Mutating a nanobody against a bacterial YdhG-like domain-containing protein

The most distinctive residue at this site is a helical leucine, a hydrophobic spot with acidic side chains close by. It belongs to the target, a bacterial YdhG-like domain-containing protein, and the binder is a nanobody of 116 residues. Every structure and outcome here is a computational prediction, with no experiment to confirm it.

Target sequence: MEEQHRTQLEDYFLSAPAAAQEKLQELRDILRGVAPSARELLKWGKPAFESNTILFAYAAHKAHLSFIPTGPALEPFKKELSGYTVKKDSVQFPYDQPLPGELIRKIAQYRKEDVEERGAKWKY

Starting nanobody: EVQLVESGGGLVQPGRSLTLSCAASGFNLSDYVRGWYRQAPGKQRELVAAIRDGRTVYADSVKGRFTISRDNAKNSIYLQMNSLRPEDTALYYCAAWEYFDSGRYWGQGTQVTVSS

The predicted pose of the binder on its target:
């Protein structure tokens, strides 16, 4: 990770709500496990993983995380996501519940394969 | 060998104070984000307070009551816990980390019990 990107990301993490800290680290660790070669940086004030394009982004809010893998990457998982708040391009995970780590990994892996094997872009 | 060793836990009555201490050996705490976590039985571990380069973050439930501080010369951090409540009962862990490197250093924990 480039040193200036590391500094910006560390500031983001330290500035996040205390309630977010463990889950933010957990989410980042899952995504890094899926995309260990991707660059990590801020895009539009949000942590993101980037290869040829942005793979996924995430954000910490007051009461939840947002995981942003794109709308098309969420579509195959609609049934498994039925218990969560799903937006156009993202899904929300409240801090007062465990992260669905295996589901997050599956969605992230699907998105990565979509980019690498099928030419998917960040915007459709 | 890398170690974080907590001390200062105990049984106290509500409204009283405790100071937790954490000393590091084998590495320099000033190079890290460092802080205090707690875990009550049946609950998720939560960050209580953290400090890096004079910047601090506190859990909402402890703001105004707890203060994290550091002594770089003693390679130590402290948690001053005032106006303790039964809800503060937990195993308190010292930790040191960088968000984007592998590995986080943890102490073994010190128990704080707030009860009549």
């Amino acid at each position: 990770m480039e040193e200036q990107h590391r500094t910006q990301l560390e500031d983001y993490f330290l500035s996040a709500p205390a309630a977010a800290q463990e889950k933010l680290q957990e989410l980042r660790d899952i995504l890094r496990g899926v995309a260990p070669s991707a660059r990590e940086l801020l895009k539009w004030g949000k942590p993101a993983f980037e290869s040829n394009t942005i793979l996924f982004a995430y954000a910490a809010h007051k009461a939840h995380l947002s995981f942003i893998p794109t709308g098309p990457a969420l579509e195959p998982f609609k049934k498994e996501l039925s218990g969560y708040t799903v937006k156009k391009d993202s899904v929300q995970f409240p801090y007062d519940q465990p992260l669905p780590g295996e589901l997050i990994r599956k969605i992230a892996q699907y998105r990565k394969e979509d980019v690498e094997e099928r030419g998917a872009k960040w915007k459709y | 060998e890398v170690q974080l060793v907590e001390s200062g836990g105990g049984l106290v009555q509500p409204g009283r104070s405790l100071t937790l201490s954490c000393a590091a050996s084998g590495f320099n705490l000033s190079d890290y984000v460092r802080g205090w976590y707690r875990q009550a039985p049946g609950k998720q571990r939560e960050l209580v307070a953290a400090i890096r380069d004079g910047r601090t973050v506190y859990a909402d439930s402890v703001k105004g009551r707890f203060t994290i501080s550091r002594d770089n010369a003693k390679n130590s951090i402290y948690l001053q816990m005032n106006s303790l409540r039964p809800e503060d009962t937990a195993l308190y862990y010292c930790a040191a980390w960088e968000y984007f490197d592998s590995g986080r250093y943890w102490g073994q924990g010190t128990q704080v019990t707030v009860s009549s």

Numbering runs sequentially along each chain and follows no antibody scheme. In the starting model, the nanobody's CDR3 lies against the target's Leu14, the leucine in question, and its neighbors Glu10 and Phe13. CDR2 reaches the target's Glu10, Asp11, Ser15 and Ala18, while framework residues meet its Ala18, Gln21, Glu22 and Lys23. Each variant is made from the best design so far, called the template, and is compared with it.

The first variant is D101E in CDR3, where Asp101 forms a salt bridge with the target's Arg6. The mutation is predicted to be tolerated, with binding about unchanged, so the template stays as it is. Glu101 makes the same salt bridge. A flexible arginine can probably meet the carboxylate at either length, leaving the extra methylene with little to add.

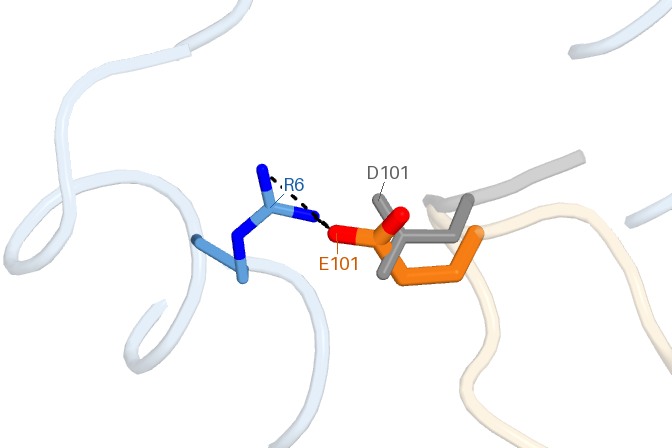
D101E beside the target's Arg6, with the old side chain in gray, the new one in orange and target residues in blue. Here and below, any dashes link polar atoms that lie close in one sampled model; the text goes by what most predictions agree on, which may be fewer bonds.

Y99L changes a CDR3 tyrosine that rests against the target's Glu10, Phe13 and Leu14, hydrogen bonds to Gln21 and has a backbone hydrogen bond with Gln25. Predicted binding is weaker. Leu99 keeps the three packing partners but neither hydrogen bond. Elsewhere, the nanobody's Arg52 and Phe100 gain some packing, while its Asp101 loses the salt bridge. Hydrophobic contact alone seems to do only part of the tyrosine's job.

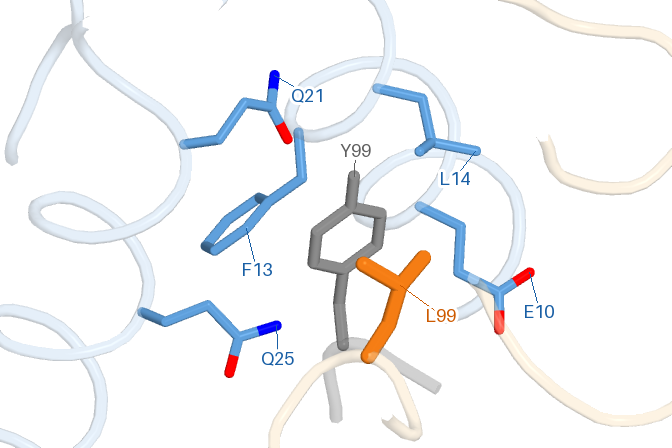
Y99L with the target's Glu10, Phe13, Leu14, Gln21 and Gln25.

Y99Q replaces the same tyrosine, with its mix of packing and hydrogen bonds, by a polar amide. This is predicted to be severely damaging. The model finds no reliable pose, so there are no new contacts to interpret. Glutamine can hydrogen bond, but it plausibly offers too little nonpolar surface to cover the target's Phe13 and Leu14.

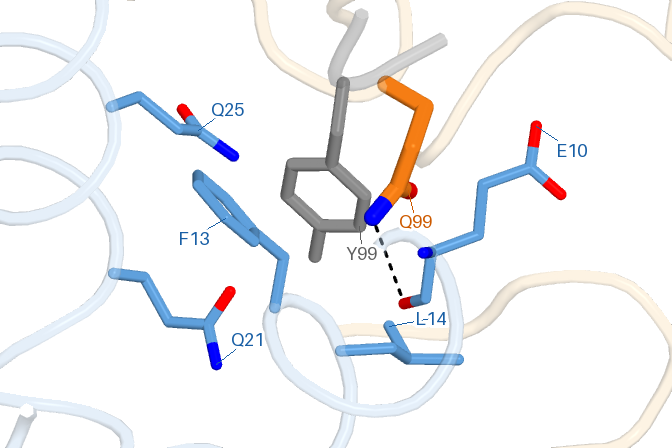
Y99Q among target residues Glu10, Phe13, Leu14, Gln21 and Gln25.

F100Y adds a hydroxyl to the next CDR3 ring, which is surrounded by the target's Met1, Leu9, Glu10, Phe13 and Arg28. Predicted affinity falls sharply, and the complex cannot be modelled with confidence. One possibility is that the tip of the ring sits where a hydroxyl has neither room nor a partner to replace the water it would shed.

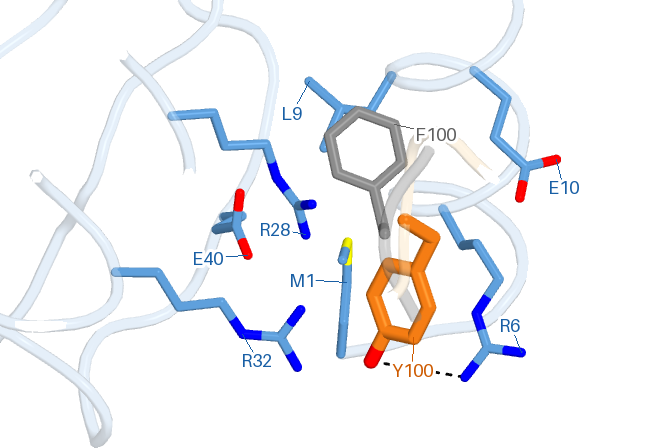
F100Y with target residues including Met1, Arg6, Leu9, Glu10 and Arg28.

V57I lengthens a CDR2 valine that touches the target's Ala18. The variant is predicted to bind better and becomes the template. Ile57 keeps Ala18 and also reaches Leu14, and the nanobody's Val33 and Arg52 now settle against that leucine too. A few contacts drop out, including the packing of its Tyr37 on the target's Glu22 and of its Tyr99 on Glu10. The likely gain is fuller burial of Leu14, since isoleucine has the branched shape of valine with one more carbon of reach.

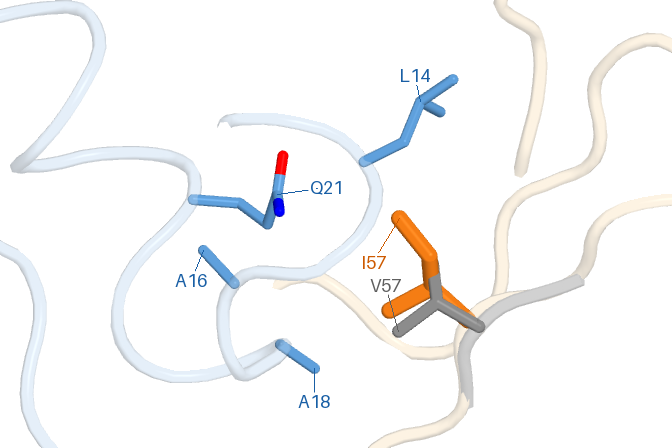
V57I near the target's Leu14, Ala16, Ala18 and Gln21.

R52K exchanges one positive CDR2 residue for another. Arg52 pairs with the target's Glu10 in the starting design, but in the current template it only lies against Leu14. Predicted affinity rises, and the mutation is carried forward along with V57I. Lys52 contacts both Leu14 and Glu10 and restores the salt bridge. The nanobody's Tyr37 and Tyr99 also gain packing, while its Gln44 loses a hydrogen bond to the target's Lys23. The slimmer lysine may be better able to lay its carbon chain on the leucine while bringing its charge to the glutamate.

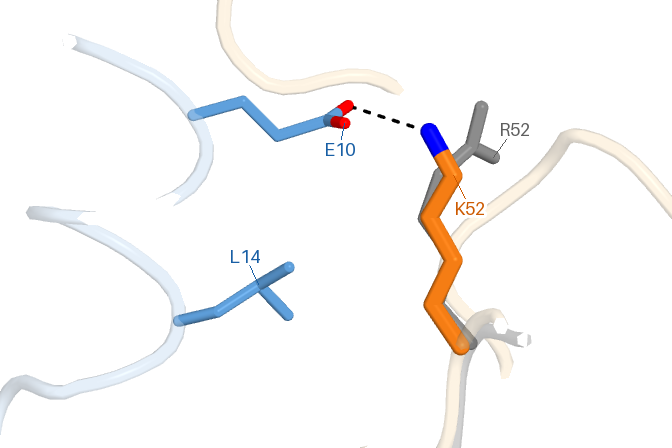
R52K beside the target's Glu10 and Leu14.

Y99R puts a positive charge in place of the tyrosine, which now packs against the target's Gln21 as well as Glu10, Phe13 and Leu14 and still has both hydrogen bonds. The change is computed to be strongly unfavorable. Arg99 forms a salt bridge with Glu10, but gives up the other partners and sits near the like charge of the target's Arg6, which loses its pairing with the nanobody's Asp101. A new ion pair apparently cannot pay for the missing ring and the nearby repulsion.

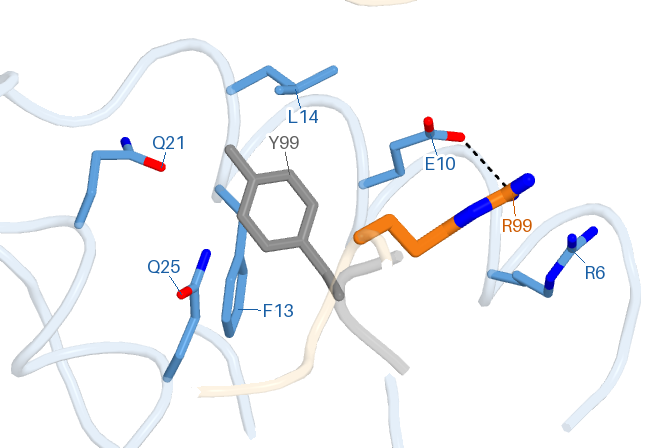
Y99R with the target's Arg6, Glu10, Phe13, Leu14, Gln21 and Gln25.

Y99F removes only the hydroxyl from Tyr99, the hydrogen bond partner of the target's Gln21. This variant is predicted to bind worse. Phe99 retains the contacts with Glu10, Phe13 and Leu14 and the backbone bond with Gln25, but no longer engages Gln21. Among other shifts, the nanobody's Lys52 loses its salt bridge. Together with Y99L, this suggests that a nonpolar side chain preserves the core packing and the hydroxyl adds a useful polar anchor.

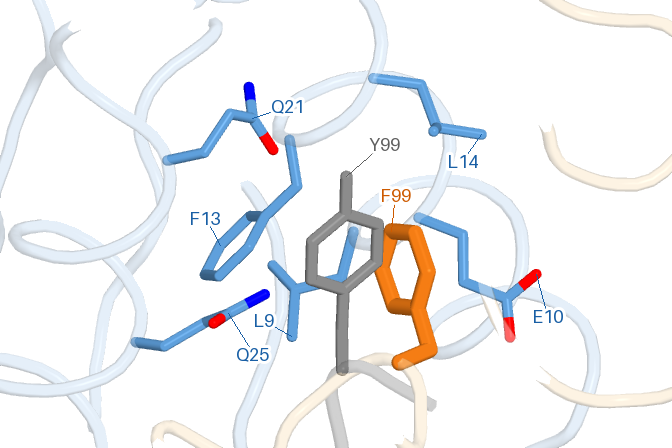
Y99F among target residues Leu9, Glu10, Phe13, Leu14, Gln21 and Gln25.

F100D introduces a short acid where the template's phenylalanine contacts the target's Met1, Arg6, Leu9, Glu10, Phe13 and Arg28. Predicted binding is much weaker, and no trustworthy pose emerges. The two arginines might seem to invite a negative charge, but the ring's contacts with them are packing contacts. Aspartate would probably leave much of that space empty and put a carboxylate close to Glu10.

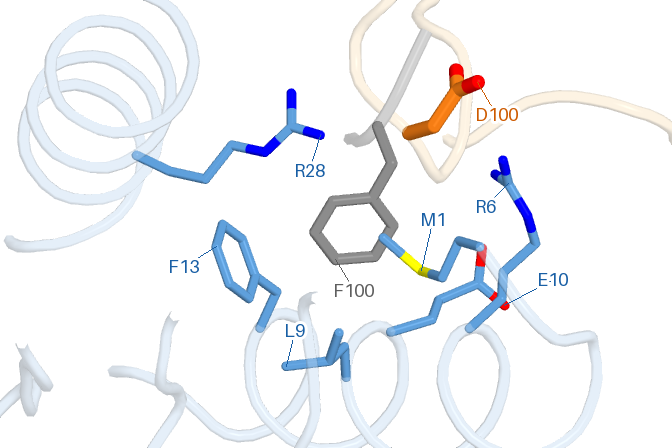
F100D laid onto the template's pose, with the target's Met1, Arg6, Leu9, Glu10, Phe13 and Arg28.

V33T swaps a methyl for a hydroxyl on a CDR1 valine that leans on the target's Leu14. The mutation is predicted to be damaging. Thr33 only grazes the leucine, and the nanobody's Tyr99 loses its backbone bond with the target's Gln25, although framework Gln44 gains hydrogen bonds. Since valine and threonine are nearly the same shape, polarity beside Leu14 is the likely problem.

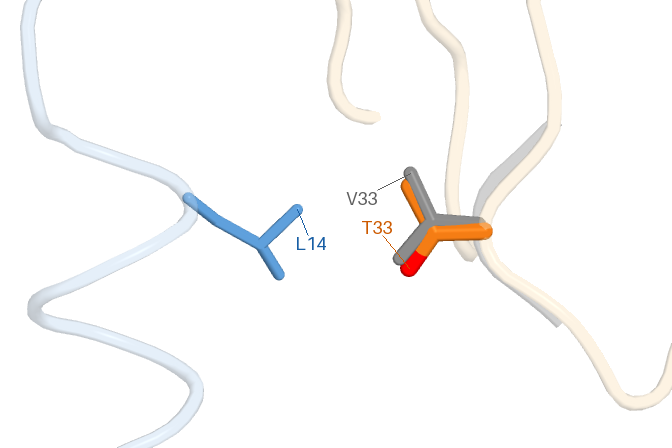
V33T next to the target's Leu14.

F100E places the longer acid at the position of the ring that lies among the target's Met1, Arg6, Leu9, Glu10, Phe13 and Arg28. It is computed to be highly unfavorable, and the model cannot place the nanobody with confidence. Both acids fare badly, which points to charge and lost ring surface more than to side chain length.

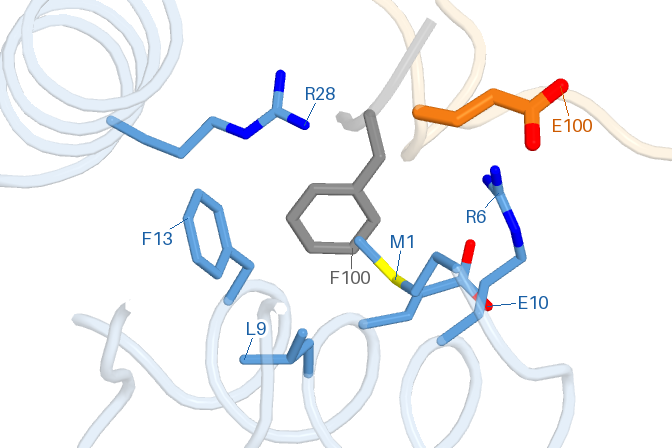
F100E superimposed on the template's pose, among the target's Met1, Arg6, Leu9, Glu10, Phe13 and Arg28.

K52H replaces the lysine that touches the target's Leu14 and pairs with its Glu10. Predicted affinity falls. His52 still meets Leu14 but loses Glu10 altogether. Histidine is shorter and mostly uncharged at neutral pH, so it presumably fills only the packing half of the lysine's role.

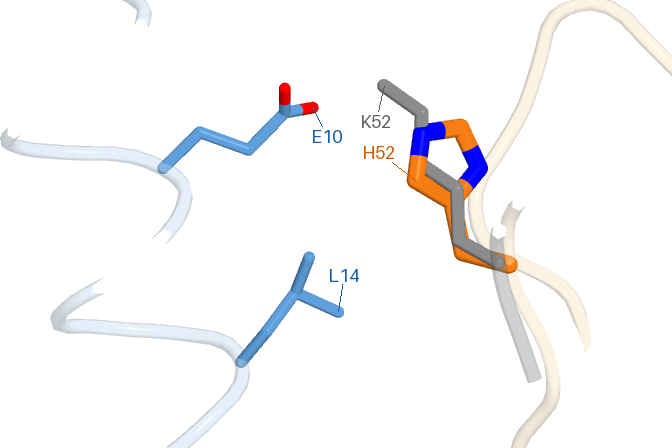
K52H with target residues Glu10 and Leu14.

R55M takes the charge from a CDR2 position where arginine makes a salt bridge with the target's Asp11 and a hydrogen bond to its Ser15. The variant is predicted to bind far worse. Met55 loses both interactions and lies against Leu14 instead. More hydrophobic contact with the leucine is therefore no guarantee of improvement, and here the polar partners appear to be worth much more.

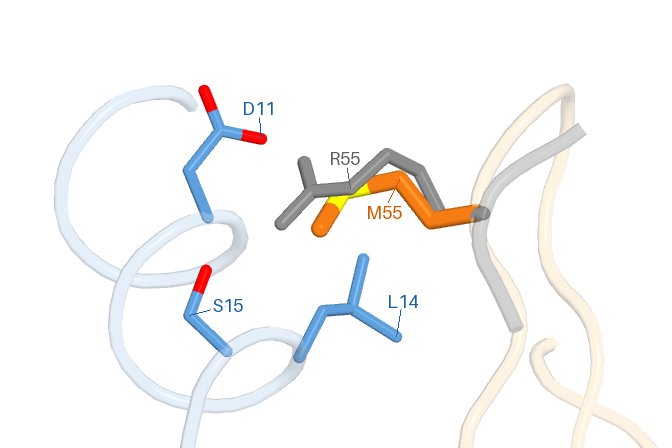
R55M near the target's Asp11, Leu14 and Ser15.

K52Y brings a large aromatic ring to the spot where lysine spans the target's Glu10 and Leu14. Predicted binding weakens greatly, with no dependable pose to inspect. Tyrosine cannot form the salt bridge, but His52 also lacks it and suffers less, so the rigid bulk may additionally crowd the side chains gathered around Leu14.

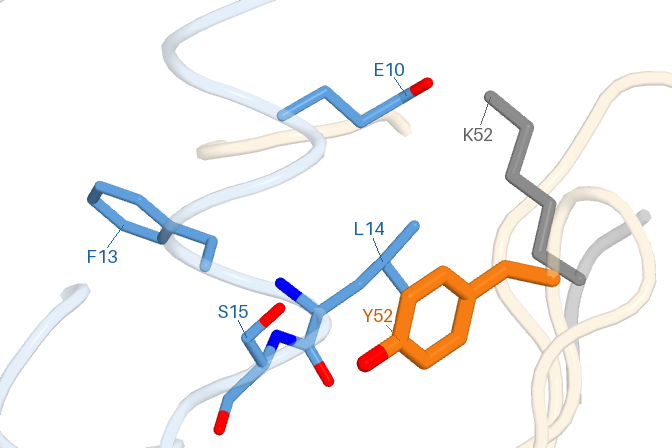
K52Y laid onto the template's pose, beside the target's Glu10, Phe13, Leu14 and Ser15.

F100Q substitutes a neutral amide for the ring that contacts the target's Leu9, Phe13 and their neighbors. The mutation is predicted to be very damaging, and the binding geometry is again uncertain. Glutamine carries no charge, so charge alone is unlikely to explain the results with the acids. A need for a nonpolar ring of the phenylalanine's size would fit all four replacements.

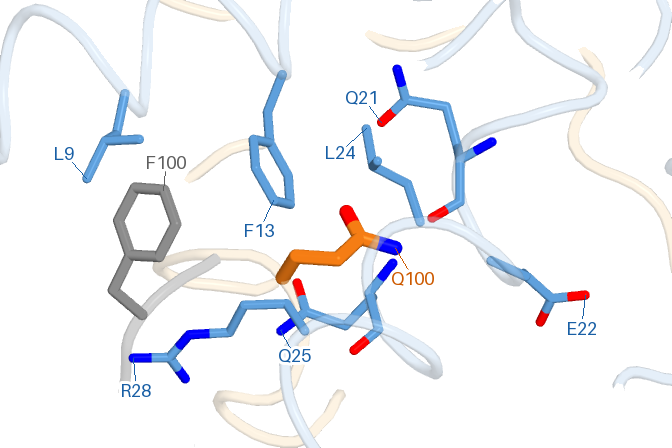
F100Q with target residues including Leu9, Phe13, Gln21, Gln25 and Arg28.

I57T puts a smaller, polar residue where isoleucine covers the target's Leu14 and Ala18. Predicted affinity drops steeply. Thr57 keeps Leu14 but loses Ala18, and the nanobody's Val33, Lys52 and Arg55 each lose a contact as well. The order of isoleucine, then valine, then threonine, if the two comparisons can be combined, would follow their hydrophobicity. Nonpolar bulk here probably helps seat the surrounding residues.

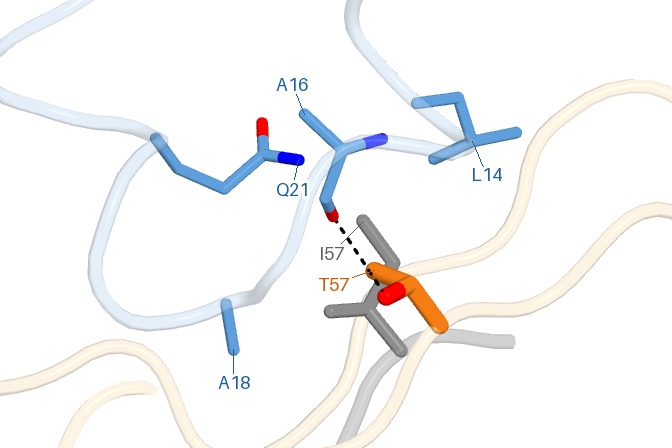
I57T near the target's Leu14, Ala16, Ala18 and Gln21.

The best design overall is V57I+R52K. It is predicted to bind far better than the starting nanobody, and its interface is modelled with confidence.

Final nanobody: EVQLVESGGGLVQPGRSLTLSCAASGFNLSDYVRGWYRQAPGKQRELVAAIKDGRTIYADSVKGRFTISRDNAKNSIYLQMNSLRPEDTALYYCAAWEYFDSGRYWGQGTQVTVSS

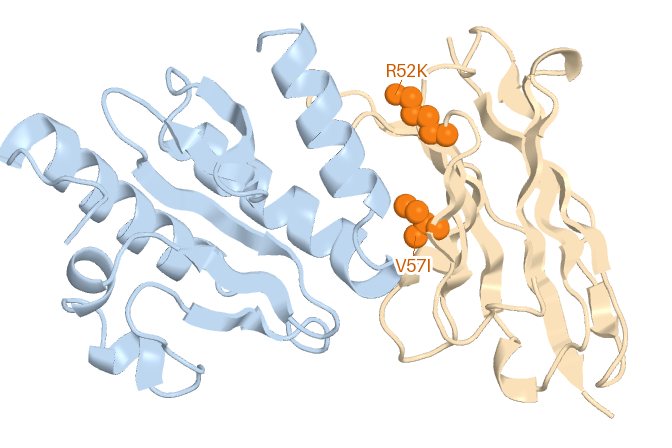
The whole final complex, with the target in pale blue, the nanobody in pale orange and the side chains of V57I+R52K as orange spheres.

For this target, the predictions favor a binder anchored by two CDR3 aromatics. Phe100 fits among the target's Met1, Arg6, Leu9, Glu10, Phe13 and Arg28, and accepts none of the replacements tried, even tyrosine. Tyr99 covers the target's Phe13 and Leu14 while hydrogen bonding to Gln21, and nonpolar substitutes there cost less than glutamine or arginine. Around the target's Leu14 and Ala18, the preference is for branched hydrophobic side chains, with valine at nanobody position 33 and isoleucine at 57.

Around that core, the predictions favor complementary charges: the nanobody's Lys52 for the target's Glu10, its Arg55 for Asp11 and the neighboring Ser15, and either acid at position 101 for Arg6. Framework Tyr37, Arg45 and Leu47 complete the modelled interface at the target's Ala18, Gln21 and Glu22, though no variant tests them. The changes to avoid are polar groups at nanobody positions 33, 57 and 100, loss of the ring or hydroxyl at 99, a ring at 52, and trading the polar contacts of Arg55 for extra packing.